# Sequence edits in a minibinder against a DUF1257 domain protein

The target was a DUF1257 domain-containing protein from Micrococcaceae.

Target sequence: MSLEVFLIPAGIMAVKAAQELHNAKNRQYEQAFESTRIQDQQLLIEGLDALGITEHQVQGELVTAQTKAGEAVFVRESDRYLAQIRNEQEATGALVQQLHSAVGQILQRRNVEKVQAQARTMGMRLMEQRAVDGSVQLVFEEA

Starting binder: MEEEFEFKDGNYAIKIILRFSKKPKDEEEELLKEFKELYKDAFVKIDYVVSEDNIELYVTYKPPEGDYFDFDYDDFLEIIKEIWFILR

Predicted complex (target, then binder):
């Protein structure tokens, strides 16, 4: 069933009343979305995969994914994705928190790899790598 | 008090320590002071420890407020590269 169901009652009402109902629904949907800090669609998808949420679809800038709490919808607005699991505000918040953690770990791993690759080209030798509370410390010396 | 710059609760921070096994020269100690002053208000934090036969340089990326997930380490790496070739 598409969003067209939400527009059918509008055909019964006066034009002004239909416009006000449509505007109220749009404001309601916008207010119900949870903001994420994720800008990149590929990172969003990698984060979902890392969480075991592997059934997802991409259509333009829209991403949908099947979660245990229902279908999650990700809409890009301005420079970030907004997320919603319909009628599941607590599950939406939990999903966003889990996504931020997963994406953060993905980015850290990539950045550690980037640092190490650059260090090798500069003649640095990695002497120590420590992971403490999710942070990474890298010690380099001249090779 | 200046805030220590690390990612909170996700701990996505990367701290780089550069070790130079050498006796520091006066000119090199002045360079270290200049590096620290040059970047004191930038997106990196530079600290150092000098001993009789070692220089340790601590370089930590301080991410822009509100954009921890999509920052580019390339600028950070260029700073590391410049410092490395000057002090090695």

All structures and changes in binding were computed, not measured.

## Y12W, L18R and D70N

In the starting binder, Tyr12 lay against target helix residues Ser101, Gly104, Gln105 and Gln108. Binder Leu18 touched target Met124 and Phe140, and Asp70 touched target Gln39. With Y12W, L18R and D70N, the predicted hold was far looser than that of the baseline, the best design so far, and the edits were dropped.

Trp12 kept the same partners, and Asn70 added a hydrogen bond to the target Arg37 backbone. Arg18 formed a salt bridge with target Glu142 but left Phe140. Placing a charge on this hydrophobic patch may have been costly, though no edit was tested alone.

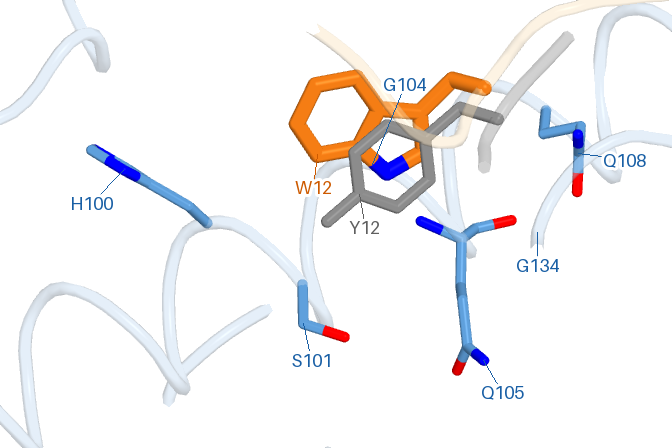
Y12W near target Ser101, Gly104, Gln105 and Gln108, with the old side chain gray, the new one orange and target residues blue. Here and below, any dashes link polar atoms that lie close in one sampled model; the text goes by what most predictions agree on, which may be fewer bonds.

## E6D, I17W and K81R

Binder Glu6 grazed target Ser135, Ile17 rested on target Gln137 and Val139, and Lys81 met target Met122. Following E6D, I17W and K81R, the target was predicted to be bound worse than by the baseline.

Trp17 kept the backbone hydrogen bonds to target Leu138 and Phe140 but lost Gln137, suggesting that a large ring fitted this strand surface poorly. Asp6 and Arg81 made little or no contact and may have shared the cost.

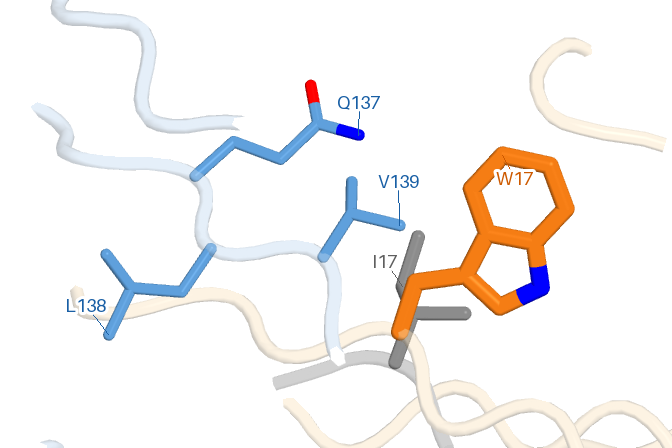
I17W beside target Gln137, Leu138 and Val139.

## Y12Q, I14F and F85V

Binder Tyr12 covered the target helix around Gly104, Ile14 contacted target Asn111 and Val112, and Phe85 touched target Met122. In models of the complex, the Y12Q, I14F and F85V variant bound less favorably than the baseline.

Gln12 touched only target Gly104 and Leu107, Phe14 exchanged target Val112 for Val136, and Val85 lost contact. Reduced helix coverage at positions 12 and 14 was a plausible cause.

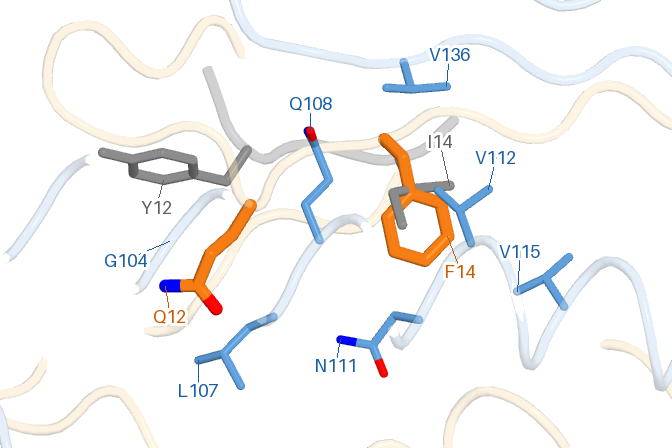
Y12Q and I14F with target Gly104, Leu107, Asn111, Val112 and Val136.

## K15R, I17V and F85K

Binder Lys15 and Ile17 paired with the target strand and both touched its Gln137, while Phe85 lay on target Met122. Applied to the baseline, K15R, I17V and F85K were predicted to be roughly neutral and were not retained.

Arg15 added a hydrogen bond to Gln137, and Val17 preserved the isoleucine's contacts. Lys85 made no lasting contact, suggesting that the Phe85 ring contributed little.

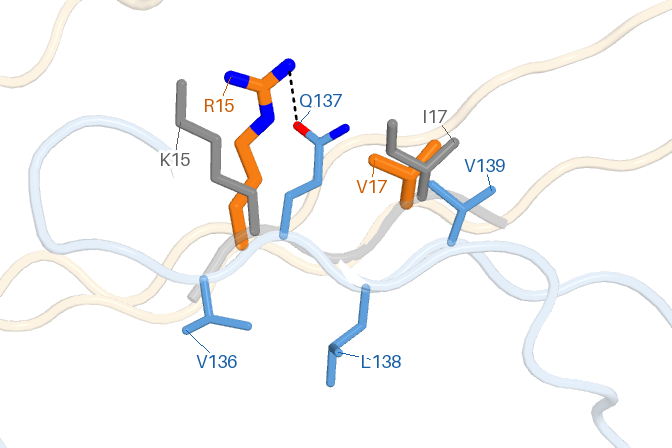
I17V and K15R along target Val136, Gln137, Leu138 and Val139.

## I17A, W84E and R88N

Binder Ile17 spanned target Gln137 and Val139. Trp84 contacted target Met122, Met124 and Glu142 and hydrogen-bonded to the Met122 backbone, while Arg88 brushed Glu142. I17A, W84E and R88N loosened the predicted hold on the target.

Ala17 no longer reached Gln137, Glu84 kept only its packing against Met122, and Asn88 remained marginal. Lost hydrophobic surface at positions 17 and 84 probably outweighed new backbone bonds to Glu142.

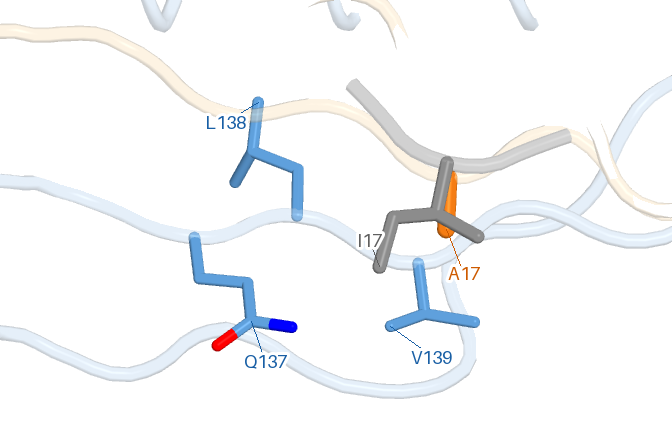
I17A opposite target Gln137, Leu138 and Val139.

## Y68L

Binder loop residue Tyr68 leaned on target Arg37. Following Y68L, the target was expected to be bound about as well as by the baseline, which stayed unchanged. Leu68 only skimmed Arg37, so the ring apparently added little in this loop arrangement.

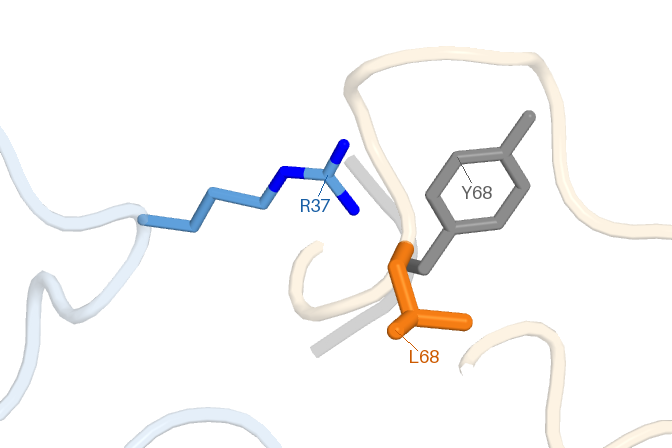
Y68L next to target Arg37.

## R19Y

Binder Arg19 lay against target Val139 and formed a salt bridge with target Glu141. The modelled R19Y variant bound less favorably than the baseline. Tyr19 still touched both residues and kept the backbone bond to target Phe140, so losing the positive charge near Glu141 was the likely cause.

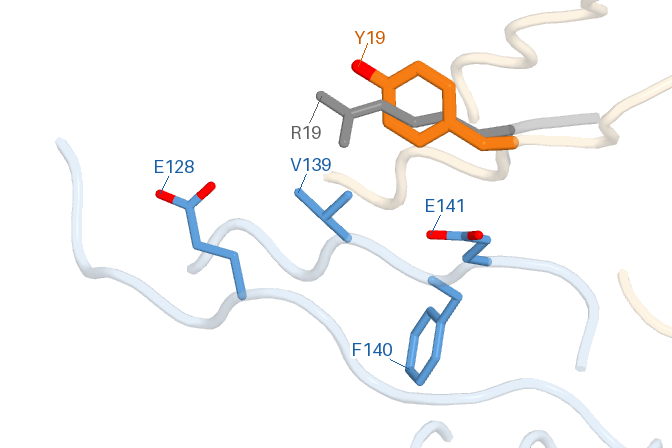
R19Y with target Glu128, Val139, Phe140 and Glu141.

## F69I

Binder Phe69 contacted target Arg37, His100, Gly104 and Leu107. F69I was computed to be approximately neutral and was not kept. Ile69 retained only a glancing contact with Arg37, and the contacts did not explain why this loss was tolerated.

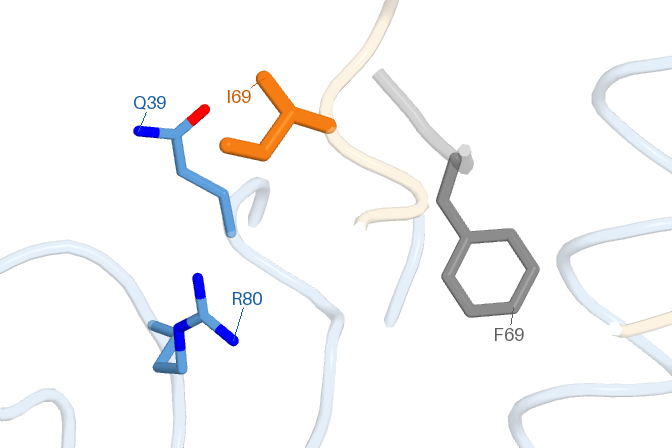
F69I near target Gln39 and Arg80, with the old binder overlaid on the new pose.

## K15A, R19E and F69Y

Binder Lys15 touched target Gln137, Arg19 paired with target Glu141, and Phe69 reached the target helix around Gly104. K15A, R19E and F69Y made the predicted hold looser.

Ala15 preserved the strand contacts, while Tyr69 left the helix and grazed target Gln39. Glu19 placed a negative charge beside Glu141, making repulsion the most plausible cause.

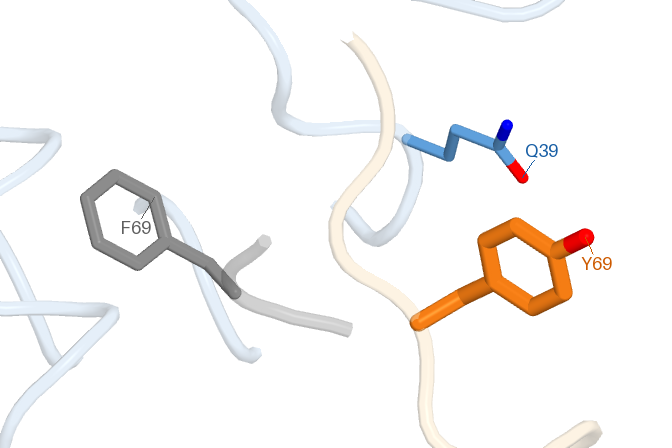
F69Y near target Gln39, with the old binder overlaid on the new pose.

## N11G

Binder Asn11 touched target Asp133 and Gly134 and hydrogen-bonded to the backbones of target Asp133 and Ser135. After N11G, predicted binding roughly matched the baseline, which was retained. Gly11 lost these interactions, but new contacts from binder Tyr68 to target Gln39, Asp79 and Arg80 may have compensated.

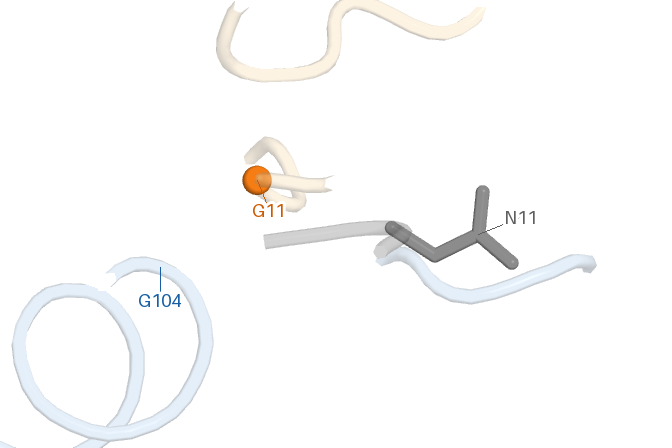
N11G near target Gly104, with the old binder overlaid on the new pose.

## I14W

Binder Ile14 sat against Asn111 and Val112 of the target helix. In the computed complex, the I14W variant bound less favorably than the baseline.

Trp14 additionally reached target Val115 and Val136. However, binder Ala13 lost its backbone bond to target Gln108, and Tyr12 and Ile16 lost contact with target Gln105 and Val115, respectively. The bulky ring probably displaced its neighbors.

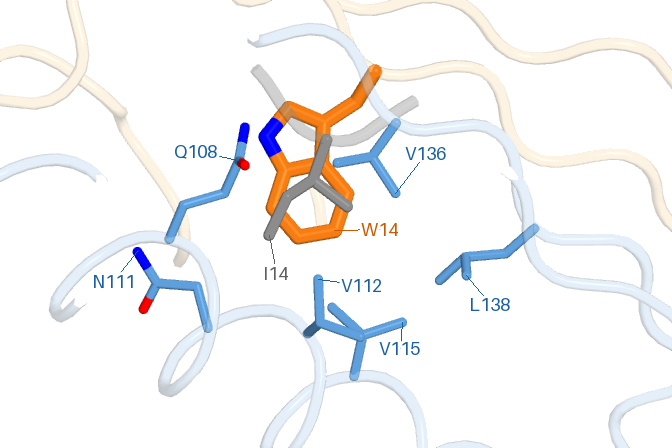
I14W among target Gln108, Asn111, Val112, Val115, Val136 and Leu138.

## G10A, F69Y and F71S

Binder Gly10 and Phe71 had no persistent target contacts, whereas Phe69 touched target Arg37 and the helix. Together, G10A, F69Y and F71S were predicted to be about neutral and were set aside. Ala10 and Ser71 stayed off the target and Tyr69 moved to target Gln39, again suggesting that Phe69 was replaceable.

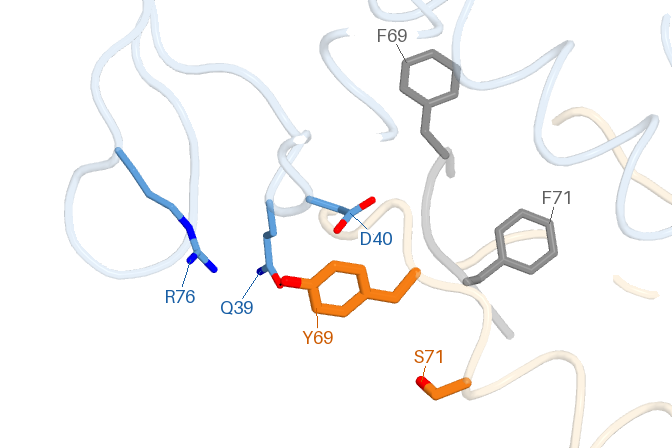
F69Y and F71S near target Gln39, Asp40 and Arg76, with the old binder overlaid on the new pose.

## A13D

Binder Ala13 hydrogen-bonded through its backbone to target Gln108 and Val136. A13D tightened the predicted hold, and this variant became the baseline.

Asp13 kept the same bonds, so its own contacts did not explain the gain. Elsewhere, binder Phe7 met target Gln105 and the Leu77 backbone bonded to target Gln118, possibly reflecting a small shift in seating.

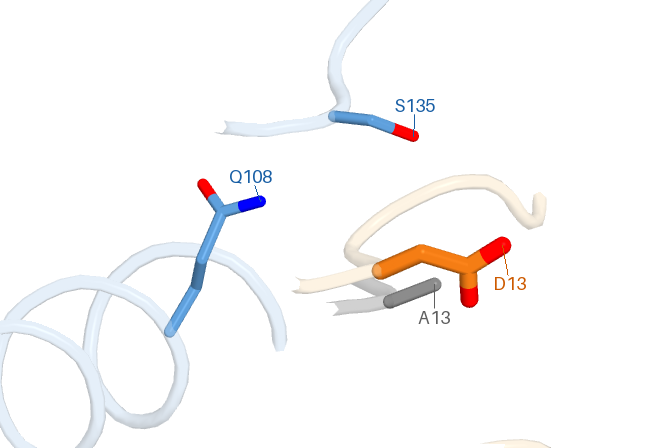
A13D beside target Gln108 and Ser135.

## I17V

Binder Ile17 lay across target Gln137 and Val139. Following I17V alone, the target was predicted to be bound about as well as by the baseline, and isoleucine stayed. Val17 preserved these contacts and the backbone pairing, as expected of another β-branched residue suited to a strand.

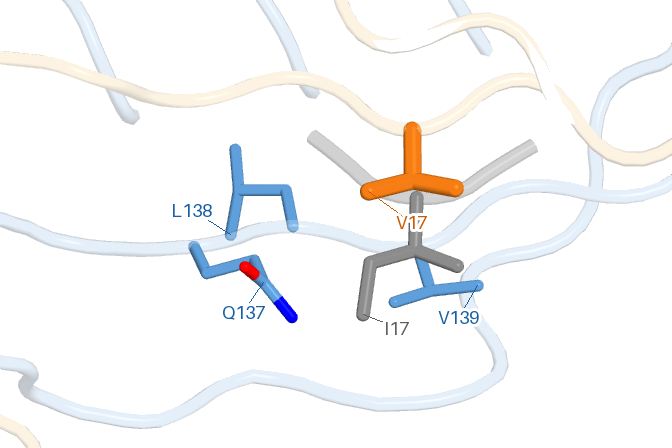
I17V against target Gln137, Leu138 and Val139.

## K8P, R19K and L77V

Binder Lys8 touched target Asp133, Arg19 paired with target Glu141, and Leu77 contacted target Lys114, Val115 and Gln118. The modelled K8P, R19K and L77V variant bound less favorably than the baseline.

Pro8 left the target, Lys19 lost the salt bridge, and Val77 kept only its packing on Gln118. Proline may have distorted the binder's first helix, and valine may have been too short to cover the target helix.

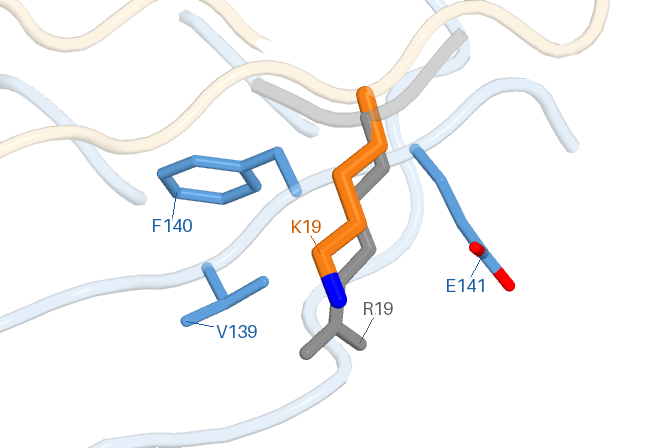
R19K with target Val139, Phe140 and Glu141.

## Y12F, Y68F and F69S

Binder Tyr12 lay on the target helix and hydrogen-bonded to its Ser101 backbone. Tyr68 only brushed target Arg37, while Phe69 covered target Arg37, His100, Val103, Gly104 and Leu107. Applied to the baseline, Y12F, Y68F and F69S favored predicted binding, and all were carried forward.

Phe12 lost the Ser101 bond but kept most of its packing. In the rearranged loop, Phe68 took over the patch from Phe69, added target Ile38 and formed a backbone bond with Arg37. Ser69 hydrogen-bonded to target Gln39. This combination of a buried ring and polar anchoring probably helped, although the edits' contributions were not separated.

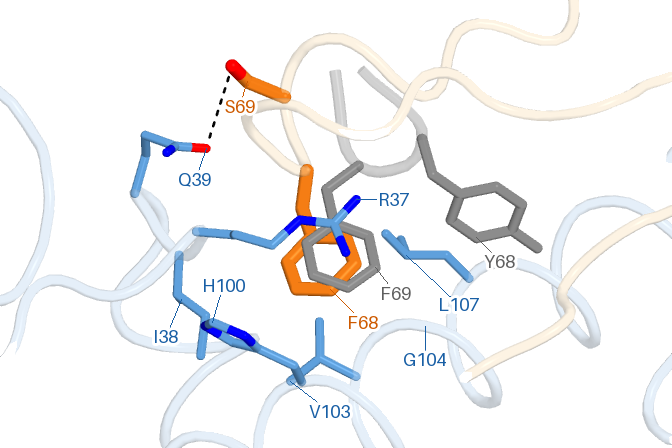
Y68F and F69S with target Arg37, Ile38, Gln39, His100, Val103, Gly104 and Leu107, with the old binder overlaid on the new pose.

## F68L

Binder Phe68 now sat between target loop residues Arg37 and Ile38 and the helix from His100 to Leu107. F68L loosened the predicted hold and was dropped.

Leu68 kept target Arg37, His100 and Val103 but lost Ile38, Gly104 and Leu107, and binder Ser69 lost its backbone bond to target Gln39. Leucine had been tolerated before the loop rearranged, but now seemed too small for the site.

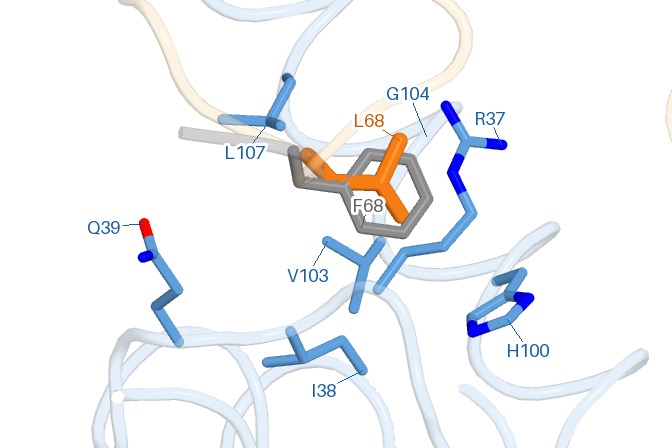
F68L with target Arg37, Ile38, Gln39, His100, Val103, Gly104 and Leu107.

## R19K

Binder Arg19 touched target Val139 and formed its salt bridge with target Glu141. Following R19K alone, predicted binding was about equal to the baseline, and arginine stayed.

Lys19 kept Val139 and the backbone bond to target Phe140 but lost the bridge. Given the tyrosine and glutamate results, positive charge probably mattered more than this particular pairing. The earlier loss involving R19K therefore more likely came from K8P or L77V.

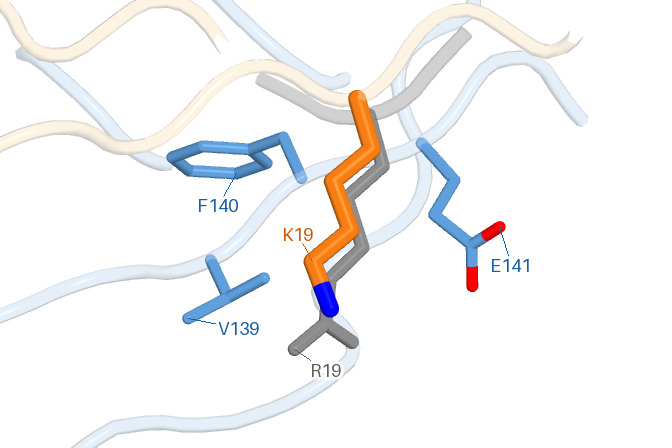
R19K alongside target Val139, Phe140 and Glu141.

## Final design and target preferences

The best design carried Y12F, A13D, Y68F and F69S. It was predicted to bind better than the starting design, with a confidently modelled interface.

Final binder: MEEEFEFKDGNFDIKIILRFSKKPKDEEEELLKEFKELYKDAFVKIDYVVSEDNIELYVTYKPPEGDFSDFDYDDFLEIIKEIWFILR

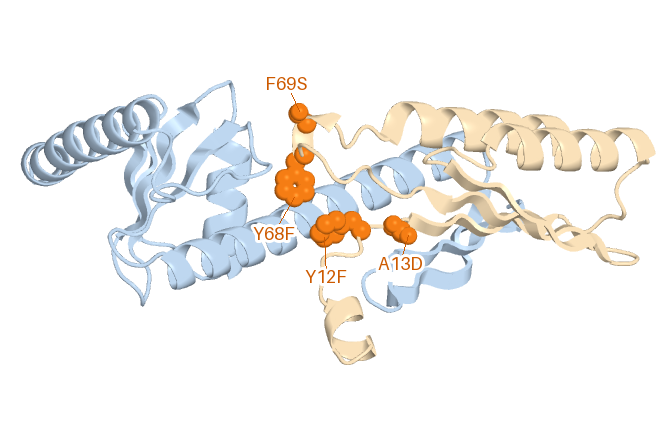
The final complex, with the target pale blue, the binder pale orange and side chains that differ from the start as orange spheres.

The predictions favored a binder whose residues 13 to 19 paired through their backbone with target Val136, Leu138 and Phe140. Along this stretch they favored aspartate at 13, isoleucine over tryptophan at 14, isoleucine or valine at 17, and arginine or lysine at 19 near target Glu141.

Against the target helix, the models favored an aromatic residue at binder position 12 and phenylalanine at 68, with Ser69 bonding to target Gln39. Evidence from combined edits also supported keeping binder Leu18 on target Phe140, Leu77 on target Lys114 and Val115, and Trp84 on target Met122 and Met124.

The predictions argued against bulky rings at binder position 14, tyrosine at 19, and leucine at 68 once that residue occupied the helix patch. Variants containing tryptophan or alanine at 17, arginine at 18 or glutamate at 19 also fared poorly, although those edits were never isolated.